Mutations in a minibinder against a thioredoxin-like protein

The target is a thioredoxin-like protein from Oryzihumus leptocrescens.

Target sequence: MRSDDGRVTVELLVVRDCAHAEAAGIVLAHALAAEGLAPDFEVVLVDTAEQAQARRFVGSPSFVVDGRDLFESPDAVPGVACRVYGTARGLSGLPDESELRLALRAALED

Starting binder sequence: SLSFEEEMEIIRELIKELFPEDPEQGQRLYVQLRSLAKKRGVSLEELKEAVYEQYEHYLKMKNQ

This is the structural model for those sequences.
């Protein structure tokens, strides 16, 4: 789903002092550029349980496009927490860039 | 060798040991790891490594 003006809103949601925040921003910018998009996104701090619930934020970092988390987490409970991703090399605090690119493509599909 | 539930019980006990003052954070981690292990067939060693890595991140968060 796109915004009313046809632009895509990209947000990187993190907790304060997230160990992966810098790396997450780099991977997100690379993935956006690789998909032909401007590597622009908003960094959003999630400081409280209420903010996490309102955003359906399940852990830091989260990658959000037009208000929707790029990665499914059906069993996760929203909260101020760290997140674990599955990758080709095992469990990590970040997704692989290739997985992020696939998720971006899926989210941009009309 | 160990069943999936036996491995997850080991993980649950490790999380309890590391997160005694914050059972909610421990439970969030457990739920994520259980979900990933079901989907991907993650080894017990990989699960333990993820617990310790997430514990390190939790300590950084807690110190704020």
């Amino acid at each position: 789903m796109r915004s009313d003006d046809g632009r895509v809103t990209v947000e990187l949601l993190v907790v304060r002092d997230c160990a992966h925040a810098e790396a997450a921003g780099i991977v997100l910018a690379h993935a956006l550029a690789a998909e032909g998009l401007a590597p622009d996104f908003e960094v959003v701090l999630v400081d409280t349980a209420e903010q996490a619930q309102a955003r359906r934020f399940v852990g830091s970092p989260s990658f959000v496009v037009d208000g929707r988390d790029l990665f499914e987490s059906p069993d996760a409970v929203p909260g101020v927490a760290c997140r674990v991703y599955g990758t080709a090399r095992g469990l990590s605090g970040l997704p692989d860039e290739s997985e992020l690119r696939l998720a971006l493509r899926a989210a941009l599909e009309d | 060798s160990l069943s999936f539930e036996e491995e997850m019980e080991i993980i649950r006990e490790l999380i309890k040991e590391l997160f005694p003052e914050d059972p909610e954070q421990g439970q969030r981690l457990y739920v994520q790891l259980r979900s990933l292990a079901k989907k991907r067939g993650v080894s017990l060693e990989e699960l333990k490594e993820a617990v310790y890595e997430q514990y390190e991140h939790y300590l950084k968060m807690k110190n704020q």

Every structure and every change in binding described here is a computational prediction, and none has been confirmed by measurement.

I15V has no predicted effect on binding relative to the starting design. Ile15 sits in the binder's first helix and makes no lasting contact with the target, and neither does valine, which is one carbon smaller. The starting design remains the incumbent.

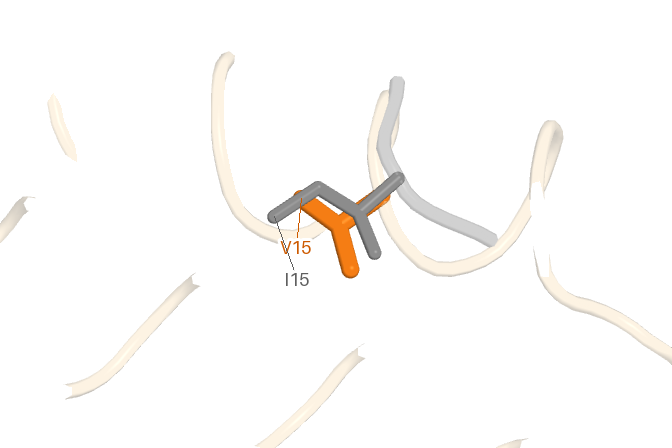
Close-up of I15V, with the old side chain in gray and the new one in orange; target residues, blue in these close-ups, are too distant to be drawn here. Here and below, any dashes link polar atoms that lie close in one sampled model; the discussion ignores those that don't recur across predictions.

Predicted affinity for the target decreases following Q25E. Gln25, in the binder's second helix, hydrogen-bonds to the backbone of the target's Val80 and rests against Ala81. The mutant cannot be placed reliably on the target, so its contacts are unknown. Glutamate has a similar shape but is charged and cannot donate a hydrogen bond, which may explain the loss. Gln25 stays.

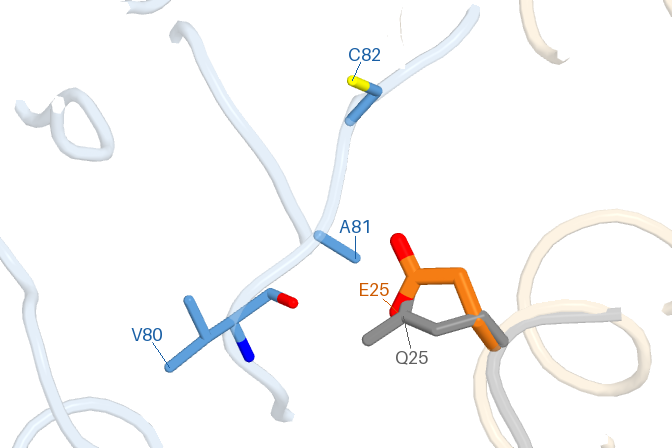
Close-up of Q25E with target residues Val80, Ala81 and Cys82.

All told, the R28H mutant is predicted to bind more strongly. Arg28, in the second helix, hydrogen-bonds to the target backbone at Val77 and Pro78. Histidine instead bonds to the backbone of Val58 and lies against Ala81. Elsewhere, the binder's Ser35 gains a hydrogen bond to the target's Asp75, while its Met61 loses touch with Ala81. A compact ring may suit these loops better than a long, flexible cation, offering both a polar edge and a flat face. This mutant becomes the incumbent.

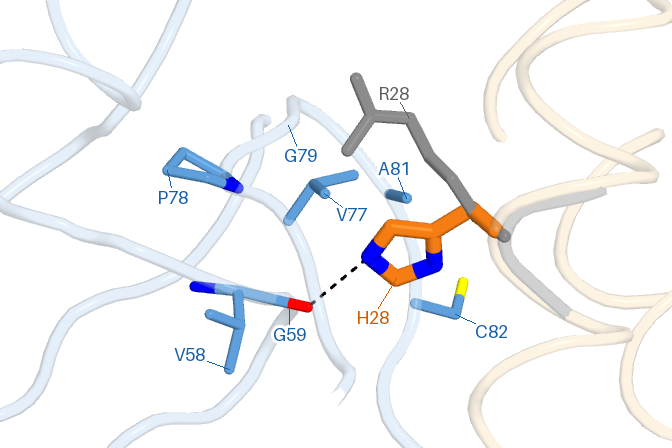
Close-up of R28H with target residues including Val58, Val77, Pro78 and Ala81.

The model suggests that R40N does not affect recognition of the target. Arg40, late in the binder's second helix, lies along the target's Gly86 and hydrogen-bonds to the backbone of Thr87. The shorter asparagine only grazes Gly86. The arginine's contacts therefore seem to contribute little, though with nothing gained the incumbent keeps it.

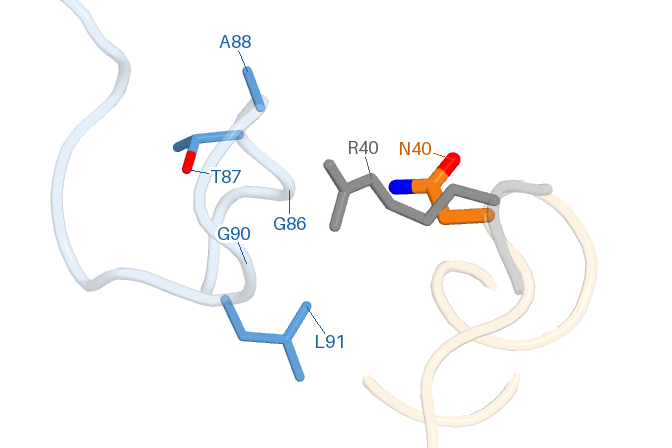
Close-up of R40N with target residues Gly86, Thr87, Ala88, Gly90 and Leu91.

M61P is predicted to be unfavorable. Met61, near the end of the binder's third helix, leans on the target's Val15, whereas proline keeps no consistent contact. The binder's Lys62 picks up a contact with Asp17, but its Val31, Gln32 and Gln64 lose theirs with Asp75, Val84 and Asp17, respectively. Proline removes a long hydrophobic side chain and tends to disrupt helices, and either could account for the decline. Met61 is retained.

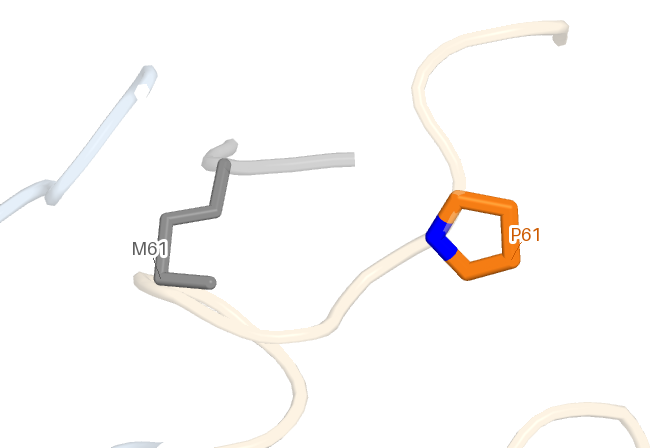
Close-up of M61P, with the old binder laid onto the new pose and no target residue near enough to be drawn.

Following K60R, computed affinity is maintained at the incumbent's level. Lys60, in the binder's third helix, skims the target's Asp17 and Ala19. Arginine keeps the positive charge, hydrogen-bonds to the Asp17 backbone and settles against Ala19. These closer contacts bring no evident benefit, perhaps because ordering a flexible side chain offsets them. The mutation is not carried forward.

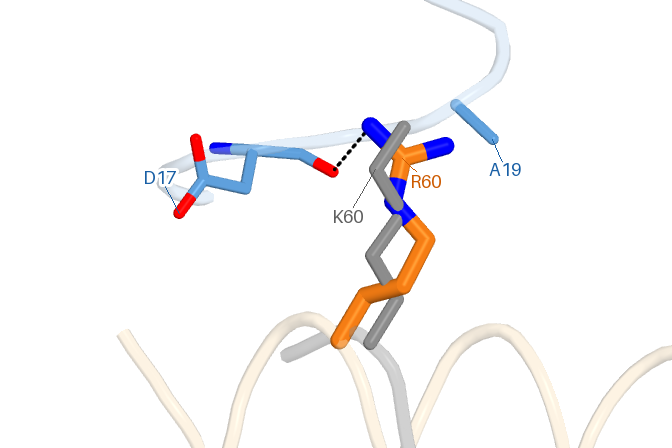
Close-up of K60R with target residues Asp17 and Ala19.

The Q54H mutant is expected to bind about as well as the incumbent. Gln54, in the binder's third helix, sits against the target's Val84, and histidine touches Cys82 instead. This looks like an even trade between nearby parts of the same loop, and Gln54 stays.

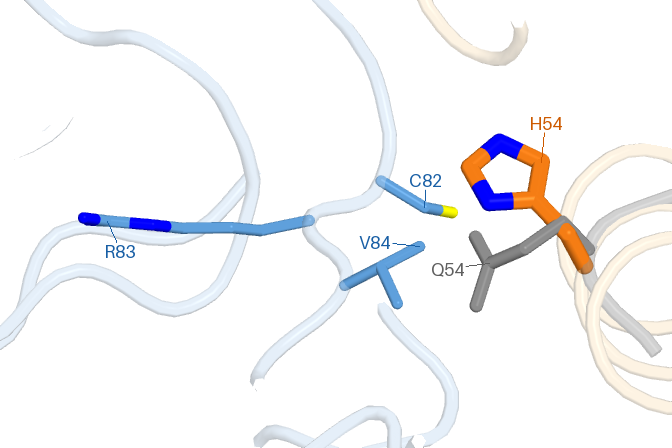
Close-up of Q54H with target residues Cys82, Arg83 and Val84.

The model suggests that L36V greatly hinders recognition. Leu36, in the binder's second helix, spans the target's hydrophobic Val84 and Leu91, but valine reaches only Leu91. Elsewhere, the binder's His57 gains a contact with Cys82 and its Gln64 loses the one with Asp17. The likely cost is incomplete coverage of the hydrophobic patch, possibly compounded by valine's poorer fit to a helix. Leu36 is kept.

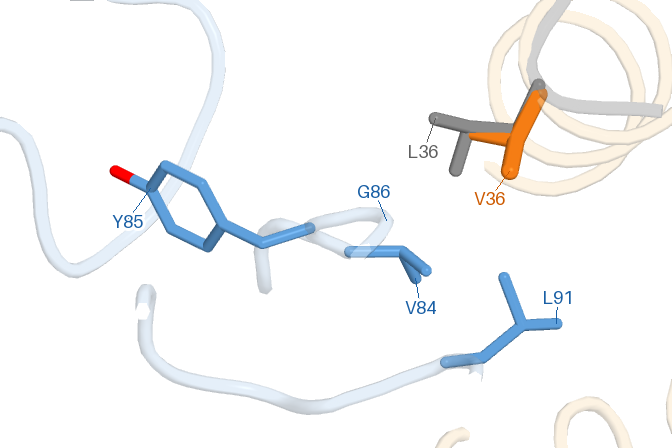
Close-up of L36V with target residues Val84, Tyr85, Gly86 and Leu91.

L36R is predicted to be strongly unfavorable. Arginine also keeps the contact with the target's Leu91 and gives up Val84, and the binder's Arg40 loses its hold on Gly86 and Thr87. Arginine has ample length but brings a charge to a nonpolar patch. Since both replacements lose Val84, the position appears to need leucine's combination of reach and hydrophobic shape. The incumbent is unchanged.

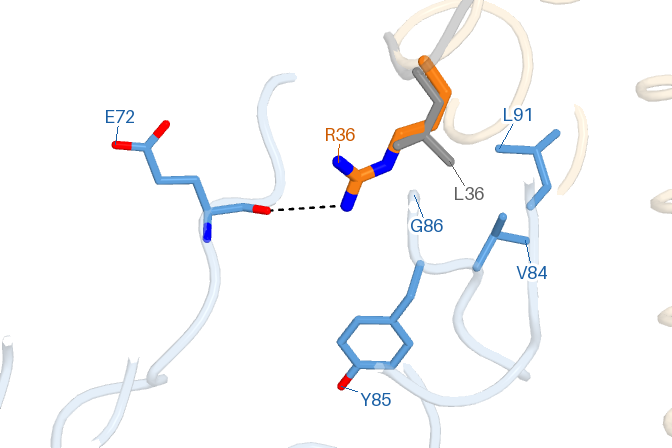
Close-up of L36R with target residues Glu72, Val84, Tyr85, Gly86 and Leu91.

Predicted affinity decreases sharply following L29Y. Leu29, in the binder's second helix, only brushes the target's Val84. Tyrosine presses against Cys82 and hydrogen-bonds to its backbone, and the binder's Arg40 gains a contact with Thr87. However, the binder's Ser35 loses its bond to Asp75, and its His57 parts from Ala19 and His20. The larger ring may fit poorly where leucine sits, unsettling contacts on both helices. Leu29 stays.

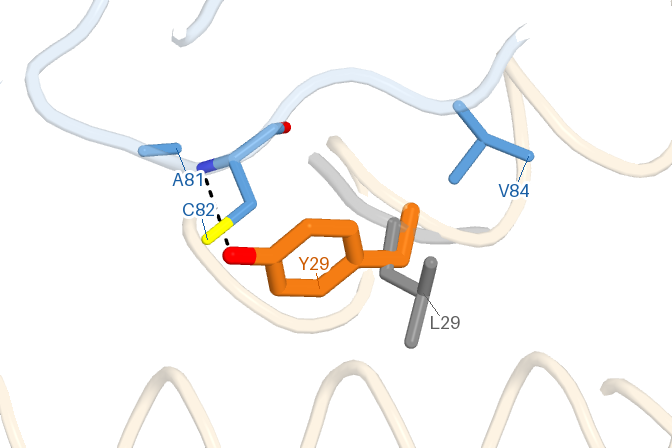
Close-up of L29Y with target residues Ala81, Cys82 and Val84.

On balance, the Q64R mutant is predicted to bind no differently from the incumbent. Gln64, the binder's last residue, touches the target's Asp17. Arginine keeps that contact and adds a salt bridge, but it also approaches the target's positively charged Arg16. Attraction and repulsion may roughly cancel, and a chain end is often too mobile to contribute much. The mutation is dropped.

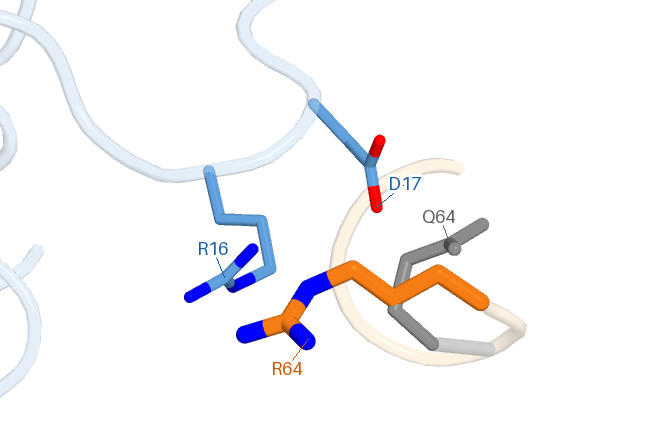
Close-up of Q64R with target residues Arg16 and Asp17.

The model suggests that H57D greatly enhances recognition. His57, in the binder's third helix, rests against the target's Ala19 and His20. Aspartate hydrogen-bonds to His20 and fits against both it and Cys82. Along the same helix, Gln54 gains a hydrogen bond to the target's Arg83 backbone, Lys60 meets Ala19 and Met61 regains Ala81, although the terminal Gln64 leaves Asp17. A short carboxylate is a good acceptor for a histidine donor, and its small size may let the helix seat better. The new incumbent carries R28H/H57D.

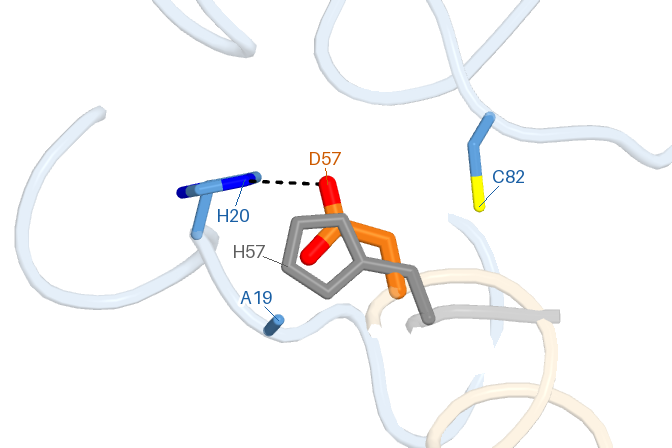
Close-up of H57D with target residues Ala19, His20 and Cys82.

D57W is predicted to be unfavorable. Tryptophan gives up aspartate's bond to the target's His20, spreads over Val15, Asp17, Val80, Ala81 and Cys82, and hydrogen-bonds to the Arg16 backbone. The binder's Glu53 now bonds to His20, and its Gln54 touches Cys82. On the second helix, though, Gln25 loses Ala81, Gln32 loses its contact with the side of Val84, and Ser35 loses its bond to Asp75. The bulky ring seems to win its own contacts at that helix's expense. With histidine also ranking below aspartate, a small acceptor looks best suited here, and Asp57 remains.

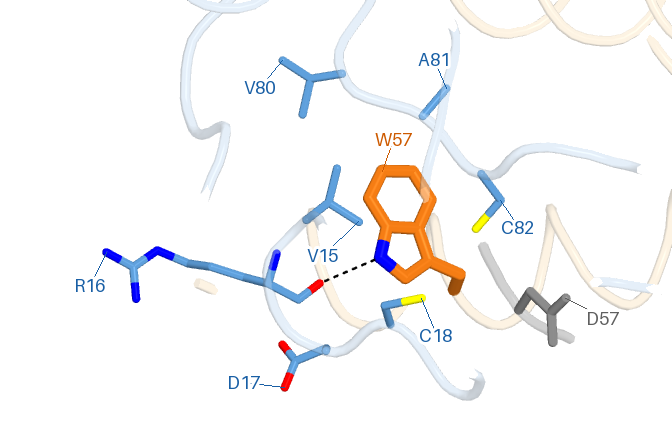
Close-up of D57W with target residues including Val15, Arg16, Asp17, Val80, Ala81 and Cys82.

Computed affinity decreases following L29I. The binder's Leu29 has only a glancing contact with the target's Val84, and isoleucine has no persistent contact at all. So small a change hardly explains the result. Since tyrosine also lowers predicted binding, leucine's particular shape may help support the binder's helices in their bound arrangement. Leu29 is retained.

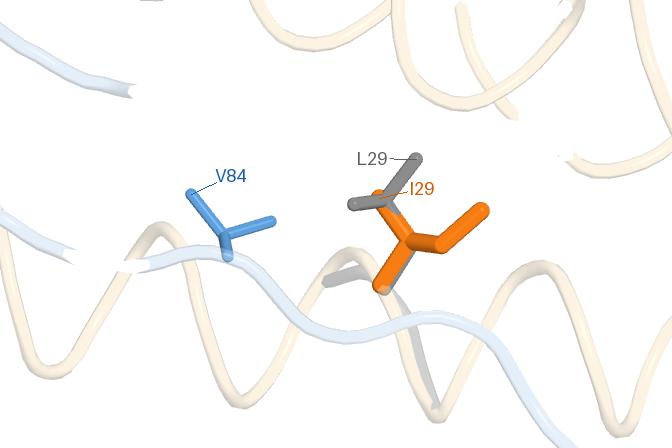
Close-up of L29I with target residue Val84.

Overall, the E46Q mutant is expected to bind much as the incumbent does. Glu46, early in the binder's third helix, just reaches the target's Leu91, and neutral glutamine makes similarly faint contact with Arg89, Gly90 and Leu91. The binder's Met61 gains a contact with Val80, while its Ser35 sits less snugly against Asp75. The charge at this peripheral position seems to matter little, and Glu46 stays.

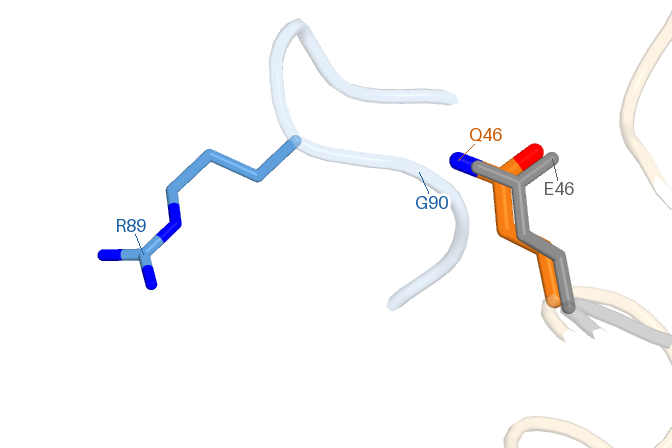
Close-up of E46Q with target residues Arg89 and Gly90.

The model suggests that V31I leaves recognition unaffected. Val31, in the binder's second helix, lies against the target's Asp75, and isoleucine does the same. The extra carbon finds no new partner, which probably explains the tie. Val31 is kept.

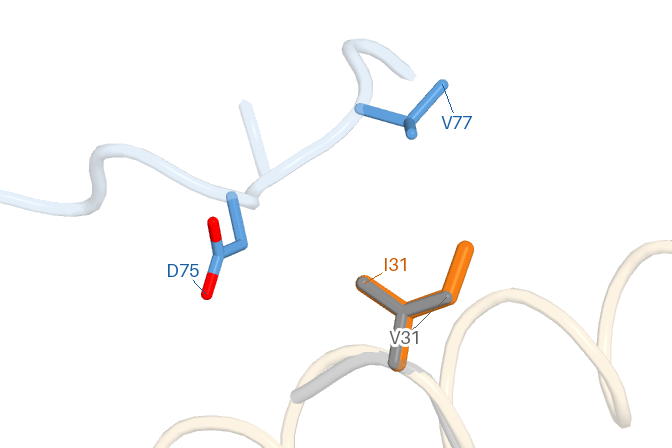
Close-up of V31I with target residues Asp75 and Val77.

The best design overall is R28H/H57D. It is predicted to bind far more strongly than the starting design, and its interface is modelled with confidence.

Final binder sequence: SLSFEEEMEIIRELIKELFPEDPEQGQHLYVQLRSLAKKRGVSLEELKEAVYEQYEDYLKMKNQ

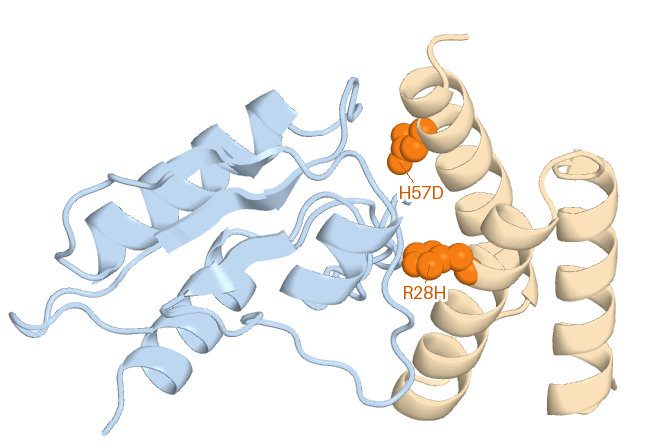
The whole final complex, with the target in pale blue, the binder in pale orange and the side chains changed by R28H/H57D as orange spheres.

The predictions favor a binder whose second and third helices cover the target's loops with a mix of hydrophobic contact and hydrogen bonds, many of them to backbone. At binder position 36 they favor leucine, spanning the target's Val84 and Leu91. The binder's Leu33, Val42 and Ala50 share that patch but are untested, as is Gln32, which bonds to the backbone of Cys82 and Val84. Position 57 does best with a small acceptor, aspartate, facing the target's His20. Position 28 prefers histidine to arginine, lying against Ala81 and, in the final model, bonding to the backbone of Val58 and Val77. The predictions also favor keeping a neutral amide at 25 for the Val80 backbone, methionine at 61 against Val15 and Ala81, and leucine at 29 despite its slight contact.

They argue against a shorter or charged residue at 36, a negative charge at 25, tyrosine or isoleucine at 29, a bulky ring at 57 and proline at 61. The substitutions tried at 15, 31, 40, 46, 54, 60 and 64 make little predicted difference, even when they add a hydrogen bond or salt bridge. Above all, the predictions favor side chains that make their own contacts while leaving both helices seated on the target.